# Design review: an antibody Fv against a VRR-NUC domain protein

The starting design is an antibody Fv modelled across strands and the C-terminal helix of a VRR-NUC domain-containing protein from a marine sediment metagenome.

Target sequence: MAAKRKAQQQAPISEKAFQAQIVDAARALSWYVFHVYDSRRSSTGFPDLELIRGATMLRLEVKTEDGVVADEQQAYIDRLNQVKYVVADVVRPSHWDEVLDTLKRAAR

Starting design: VH: QVQLVQSGAEVKKPGASVKVSCKASGYTYTSLIINWVRQAPGQGLEWIGWIKLNSSMTKYNEKFKGRVTMTRDTSISTAYMELSRLRSDDTAVYYCATGPGLLPYNFDYWGQGTLVTVSS VL: DIQMTQSPSSLSASVGDRVTITCKASQNIYEYLAWFQQKPGKAPKALIYSASSLQSGVPSRFSGSGSGTDFTLTISSLQPEDFATYYCQQNFIYPFTFGQGTKLEIK

Here is the predicted structure of the unmutated complex.
């Protein structure tokens, strides 16, 4: 039985659970995965995930569907996108297909 | 699936500006990146730059420094490319292109092209 | 800028032939290479992404290979609809650049 997209089935997925889903898919697709270990130490809005495959780096801030993006988080993401070969964005559970396509389509 | 529809052909004089539109439809992504590519008559393809539709983030080919401006109107899912101080060698078909996901380097879908003719 | 050089610039072939088109990058682009097909008066059509991955809906007679600086597009058994101009594109370093094109004509 083909599963429907998880965001359509039940109650909202937690930030932690969605992050784990991204990490699992990235590892299965041969990405190097790095986590931000302790968000209490980060007051600058440093993105939760760093994913590397080939010469592509993704810096992803993981939010729940209703999660607020702080101004400093957005400012940092905007700065990261000025760096060559870095793609930074905020991702939410409704963006799952977009994230998965990104992980599959990045060059090796 | 994704469709890109561009504005109609334009005839311009040297020194003028042109603004080409590219309306996107049939996509489910929140973060679509529109690349612009041109092709002079009988010539190859030349990348101009890209714009991200969900923001105003852009990347321009340095060849067009100071002459190209890309904008967007998110309410109608439309990207614009404006080229100023036109010269006869700017005569070309201008294409928009995009692809799936968050990456700027996928060119899966192309608009039909917009012929811009620059002549005195 | 990375220069992309295609060979040959043009060729004539018959239906059923195996055709090979090459693309050489002026520096290492890993697998950041795409192939496009263009027919007169039409927009380019994507064939291959990431050097060797076939675009959805593209016939399996098309294949791409290579990495680094040397890349090849192969059509295993040429069909009448394959007569077109073919372009490679590097998308590793800005500005993205295209080869000069290879025109494939009916013999």
């Amino acid at each position: 039985m083909a599963a429907k997209r998880k965001a359509q089935q039940q109650a909202p997925i937690s930030e932690k659970a969605f992050q784990a889903q991204i990490v699992d898919a990235a590892r299965a697709l041969s990405w190097y995965v790095f986590h931000v270990y302790d968000s209490r130490r980060s007051s600058t809005g440093f993105p939760d995930l760093e994913l590397i495959r080939g010469a592509t780096m993704l810096r992803l801030e993981v939010k729940t569907e209703d999660g607020v993006v702080a101004d400093e988080q957005q400012a940092y993401i905007d700065r990261l996108n000025q760096v060559k070969y870095v793609v930074a964005d905020v991702v939410r559970p409704s963006h799952w297909d977009e994230v998965l396509d990104t992980l599959k389509r990045a060059a090796r | 699936q994704v469709q890109l529809v561009q504005s109609g052909a334009e005839v311009k004089k040297p020194g003028a500006s042109v603004k080409v539109s590219c309306k996107a439809s049939g996509y489910t992504y929140t973060s679509l990146i529109i690349n612009w590519v041109r092709q002079a008559p009988g010539q190859g393809l030349e990348w101009i730059g890209w714009i991200k539709l969900n923001s105003s983030m852009t990347k321009y080919n340095e060849k067009f420094k100071g002459r190209v401006t890309m904008t967007r109107d998110t309410s109608i899912s439309t990207a614009y490319m404006e080229l100023s101080r036109l010269r006869s060698d700017d005569t070309a078909v201008y294409y928009c292109a995009t692809g799936p996901g968050l990456l700027p380097y996928n060119f899966d879908y192309w608009g039909q092209g917009t012929l811009v003719t620059v002549s005195s | 800028d990375i220069q992309m050089t295609q060979s040959p610039s043009s060729l004539s072939a018959s239906v059923g032939d195996r055709v090979t088109i090459t693309c050489k990058a002026s520096q290492n682009i890993y697998e950041y290479l795409a192939w496009f097909q263009q027919k007169p008066g039409k927009a380019p059509k994507a064939l291959i992404y990431s050097a060797s991955s076939l675009q959805s809906g593209v016939p399996s007679r098309f294949s791409g290979s290579g990495s680094g600086t040397d890349f090849t597009l192969t059509i295993s058994s040429l069909q009448p609809e394959d007569f077109a101009t073919y372009y490679c594109q590097q998308n590793f370093i800005y500005p993205f650049t295209f080869g000069q094109g290879t025109k494939l004509e009916i013999k």

HC and LC mark the binder's heavy and light chains, and numbering is sequential along each chain. CDR-H1 and CDR-H2 reach target Asp89, while CDR-H3 follows the helix from target Glu98 to Arg105. Both chains surround that arginine, and LC Tyr32 meets target Ala55 and Ala107.

All structures and outcomes here are computed predictions, so real binding may differ.

## 1. LC Phe92Ile

LC Phe92 in CDR-L3 rests against target Ala55. Isoleucine is predicted to be beneficial, and the mutant becomes the baseline. The same contact persists, so a smaller hydrophobic group seems sufficient, though the contacts do not explain the gain.

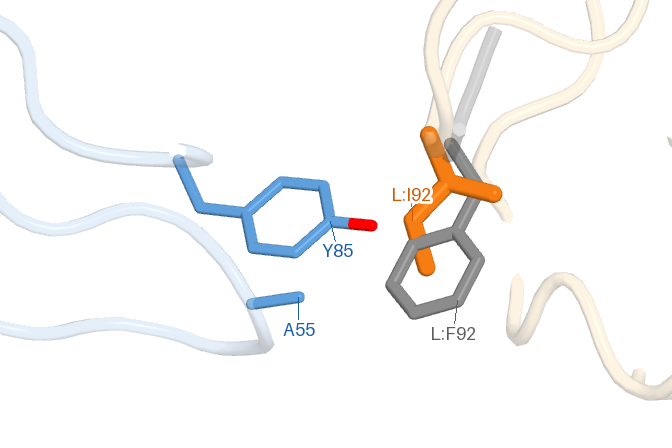
LC Phe92Ile, with the old side chain in gray, the new one in orange, and target Ala55 and Tyr85 in blue. In every panel, a dashed line is a polar contact in that particular model; the text goes by what most predictions agree on, which may be fewer bonds.

## 2. HC Asn106Ser

HC Asn106 in CDR-H3 lies against target Arg105 and hydrogen-bonds to it. The mutant is inferior by the score and is dropped. Serine hardly reaches the arginine, probably because it is too short to stand in for the amide.

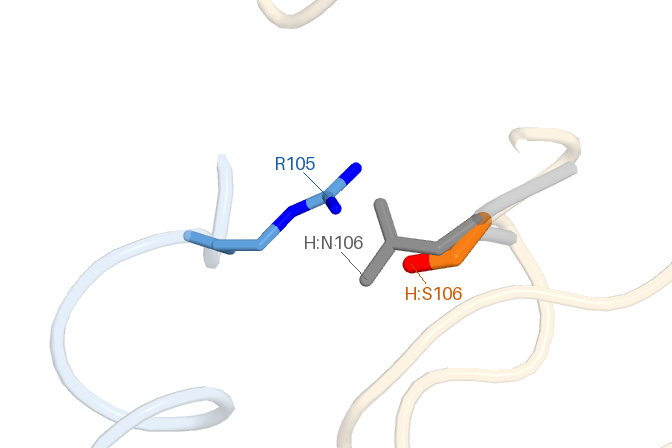
HC Asn106Ser beside target Arg105.

## 3. LC Tyr49Leu

Framework residue LC Tyr49 also leans on target Arg105. Leucine is predicted to be harmful, so tyrosine stays. The contact nearly vanishes, and HC Asn106 stops packing there too. An aromatic face may suit the flat, cationic guanidinium group better than a branched chain does.

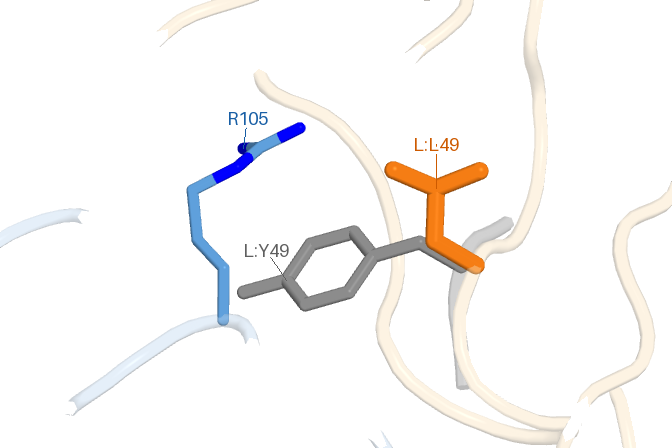
LC Tyr49Leu beside target Arg105.

## 4. HC Leu103His

HC Leu103 in CDR-H3 nestles against target Thr102, Arg105 and Ala106. This edit is predicted to be strongly deleterious. Histidine keeps target Thr102 and reaches Val87 but leaves the other two, suggesting that a polar ring fits the helix end poorly.

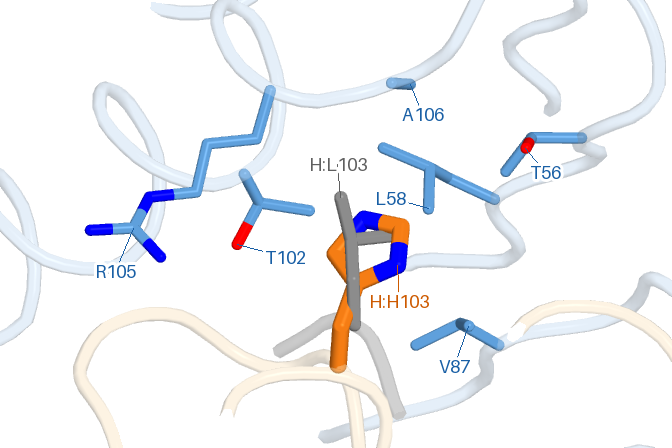
HC Leu103His among target Val87, Thr102, Arg105 and Ala106.

## 5. HC Asn106Ala

This edit removes the HC Asn106 amide that hydrogen-bonds to target Arg105. By the score, the mutant is inferior to the baseline. Alanine only grazes the arginine, and HC Leu102 loses its backbone bond to target Thr102. As with serine, lost reach is the likely cause.

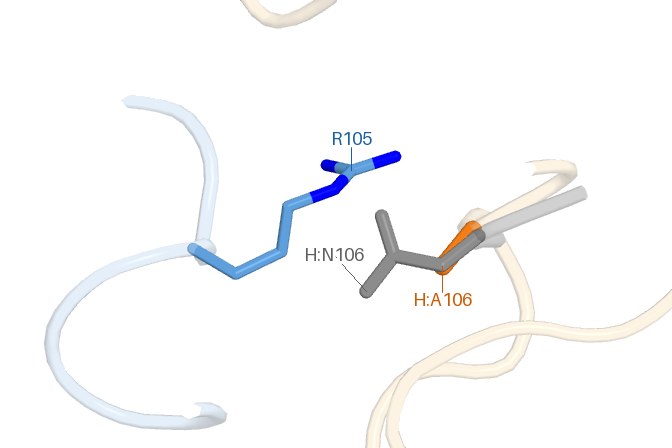
HC Asn106Ala near target Arg105.

## 6. LC Tyr32Phe

LC Tyr32 in CDR-L1 hydrogen-bonds to the backbone of target Ala55, Thr56 and Ala107, and to the Thr56 side chain. Phenylalanine is predicted to be neutral and is not adopted. The bonds disappear, but the ring still covers both alanines and adds target Arg108. Packing may matter more here than the hydroxyl.

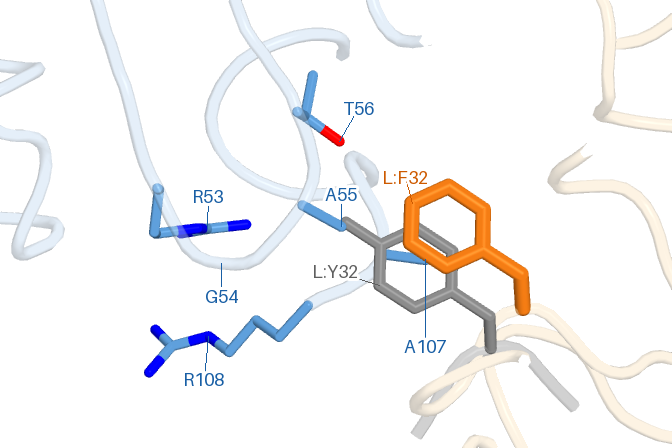
LC Tyr32Phe among target Ala55, Thr56, Ala107 and Arg108.

## 7. HC Leu103Asp

Aspartate puts a charge where HC Leu103 meets target Thr102, Arg105 and Ala106. The mutant is far inferior by the score. The new residue touches target Val87 and sits near the like-charged Asp101. Repulsion may contribute, but both replacements point to a need for nonpolar packing.

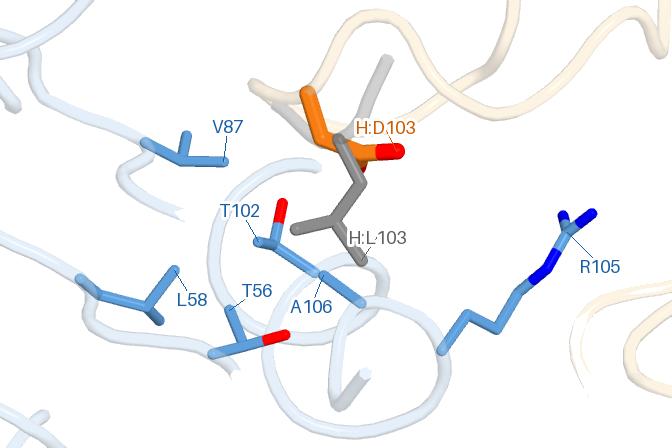
HC Leu103Asp among target Val87, Thr102, Arg105 and Ala106.

## 8. HC Gly101Pro

HC Gly101 in CDR-H3 only brushes target Glu98, Asp101 and Thr102. Proline is predicted to be helpful and joins the baseline. It packs against target Glu98 and makes a backbone hydrogen bond to Thr102. CDR-H1 contacts also shift, with HC Tyr29 trading its bond to target Asp101 for one to the Val90 backbone. Proline plausibly adds surface while stiffening the loop in a useful shape.

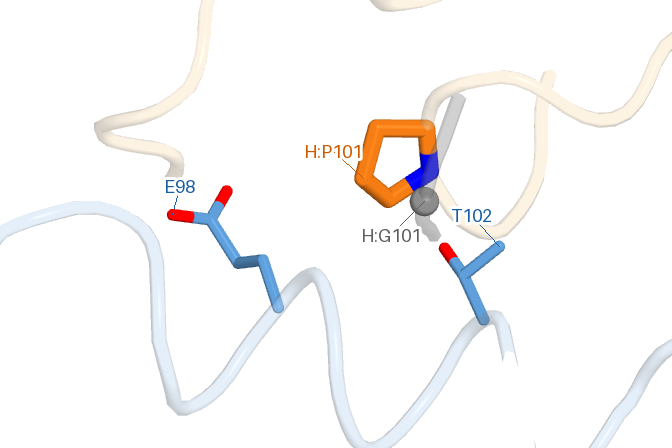
HC Gly101Pro with target Glu98 and Thr102.

## 9. HC Leu102Gln

In the new baseline, HC Leu102 sits among target Leu58, Leu60, Val87 and Thr102. Glutamine is predicted to be very harmful. No reliable binding arrangement emerges, so new contacts cannot be assigned. Burying an amide in this largely hydrophobic patch is probably costly.

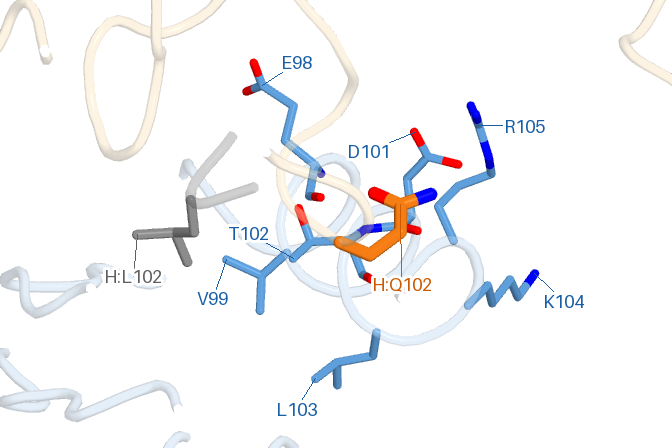
HC Leu102Gln laid onto the baseline pose, with target residues Glu98, Val99 and Asp101 through Arg105.

## 10. LC Tyr49Arg

Arginine replaces the LC Tyr49 ring that lies against target Arg105. The edit is predicted to be strongly deleterious, and the mutant cannot be placed with confidence. Like leucine, arginine removes the aromatic face, and it may also repel the target's positive charge.

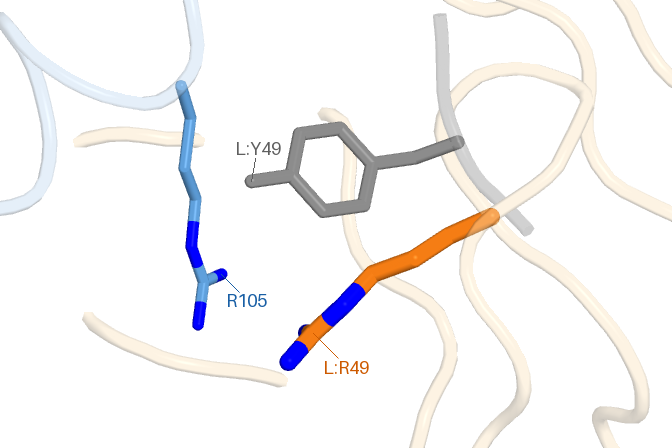
LC Tyr49Arg near target Arg105.

## 11. HC Met57Ala

HC Met57 in CDR-H2 contacts target Asn81. The alanine mutant is superior by the score and becomes the baseline. A methyl group preserves the contact, so the long, flexible side chain may be unnecessary, although no new contact accounts for the gain.

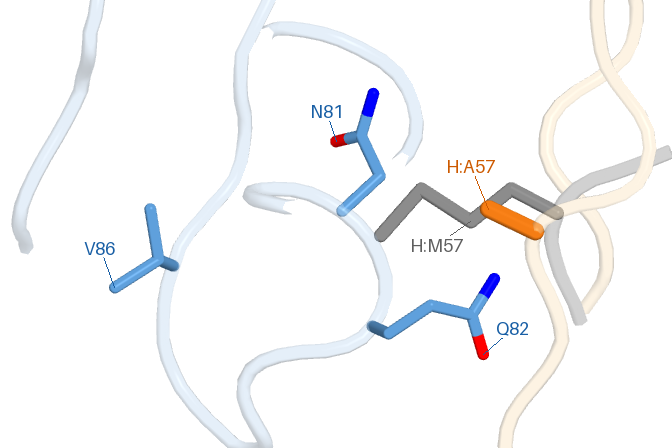
HC Met57Ala with target Asn81, Gln82 and Val86.

## 12. HC Tyr29Phe

HC Tyr29 in CDR-H1 hydrogen-bonds to the target Val90 backbone and packs among Val91, His95, Glu98 and Val99. Removing its hydroxyl is predicted to be very harmful. Phenylalanine holds no stable contact, and HC Ile33 and HC Lys52 leave target Val87. The hydroxyl may anchor the ring and help position neighboring loops.

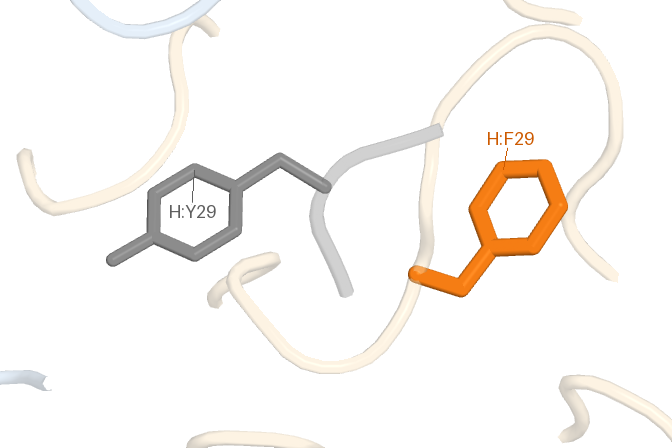
HC Tyr29Phe, with the old binder laid onto the new pose and no target residue close enough to draw.

## 13. HC Tyr29Asn

A short amide replaces the same tyrosine, which spans target Val90 and the helix. The mutant is inferior to the baseline by the score. Asparagine retains target His95 and Glu98, perhaps explaining a milder loss than with phenylalanine, but misses the Val90 bond. The site seems to need both length and a polar tip.

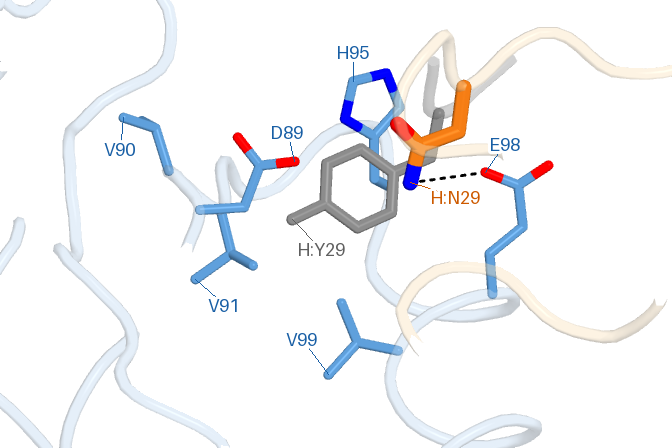
HC Tyr29Asn among target Val90, Val91, His95, Glu98 and Val99.

## 14. HC Asp108Asn

HC Asp108 in CDR-H3 forms a salt bridge with target Arg105. Its uncharged counterpart is predicted to be strongly deleterious. Asparagine scarcely contacts the arginine despite its similar size, which suggests that charge is what counts.

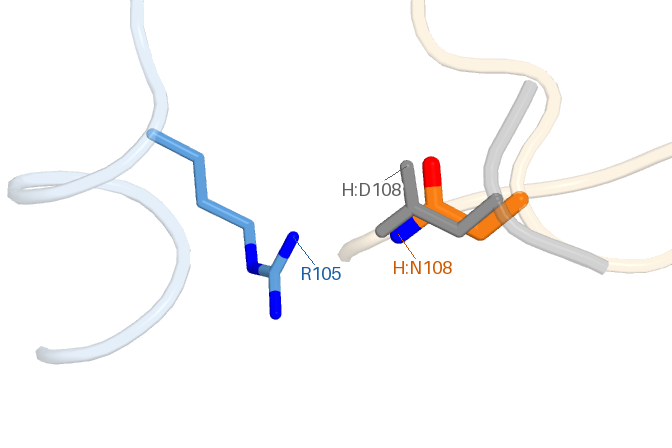
HC Asp108Asn beside target Arg105.

## 15. LC Phe96Val

LC Phe96 in CDR-L3 has no persistent contact with the target. The valine mutant is far inferior by the score. Valine has none either, so direct contacts offer no explanation. CDR-H1 loses packing with target Val87, Asp89 and Val99, hinting that the ring supports the heavy-chain loops from within the Fv.

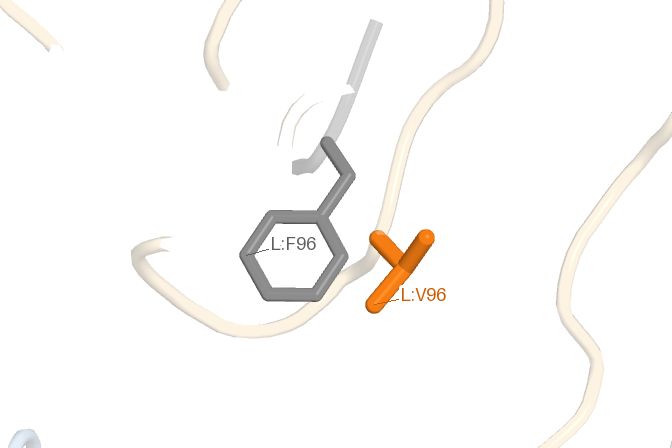
LC Phe96Val, with no target residue near enough to show.

## 16. HC Asp108Gly

Glycine removes the HC Asp108 side chain that pairs with target Arg105. This edit is predicted to be very harmful, and it leaves no trustworthy pose. Lost charge would fit the asparagine result, and extra backbone freedom may compound it.

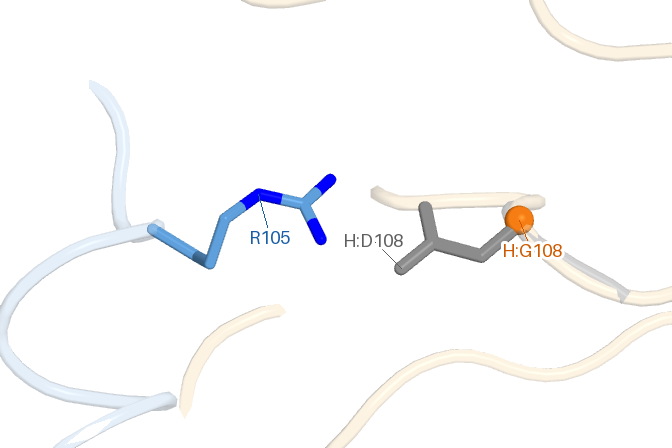
HC Asp108Gly laid onto the baseline pose beside target Arg105.

## 17. HC Tyr27Asp

HC Tyr27 in CDR-H1 makes only glancing contact with target Glu98. Aspartate is predicted to be strongly deleterious, leaving the baseline unchanged. It makes no lasting contact, and HC Thr28 and HC Tyr29 lose their hydrogen bonds to target Glu98. Charge repulsion or lost support for the loop could be responsible.

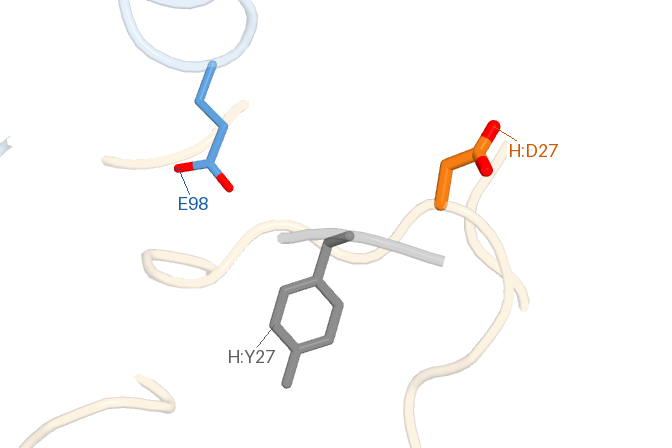
HC Tyr27Asp near target Glu98.

## The resulting design and what the target wants

The best design is mutant 11, which carries LC Phe92Ile/HC Gly101Pro/HC Met57Ala. It is far superior to the start by the score, and its interface is predicted with confidence.

Final design: VH: QVQLVQSGAEVKKPGASVKVSCKASGYTYTSLIINWVRQAPGQGLEWIGWIKLNSSATKYNEKFKGRVTMTRDTSISTAYMELSRLRSDDTAVYYCATGPPLLPYNFDYWGQGTLVTVSS VL: DIQMTQSPSSLSASVGDRVTITCKASQNIYEYLAWFQQKPGKAPKALIYSASSLQSGVPSRFSGSGSGTDFTLTISSLQPEDFATYYCQQNIIYPFTFGQGTKLEIK

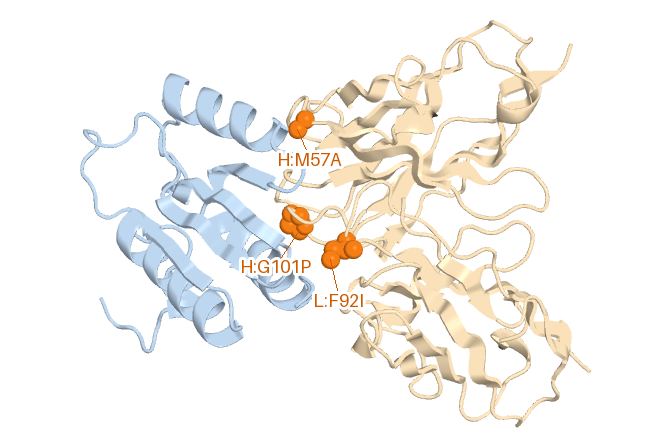
The whole final complex, with the target pale blue, the binder pale orange, and the LC Phe92Ile/HC Gly101Pro/HC Met57Ala side chains as orange spheres.

The predictions favor a nonpolar CDR-H3, with HC Pro101 against the helix, HC Leu102 on target Leu58, Leu60 and Val87, and HC Leu103 at the helix end. Around target Arg105, they favor the negative charge of HC Asp108 and the ring of LC Tyr49. HC Asn106 is preferred to shorter residues, although its arginine contact is absent from the final interface. HC Tyr29 appears to need both ring and hydroxyl, whereas LC Tyr32 tolerates losing its hydroxyl. Smaller nonpolar side chains suit HC position 57 and LC position 92.

The predictions disfavor polar replacements for the two CDR-H3 leucines, a positive charge facing target Arg105, and an acid at HC position 27 near target Glu98. They also favor keeping the aromatic HC Tyr27 and LC Phe96, even though these make little or no contact with the target.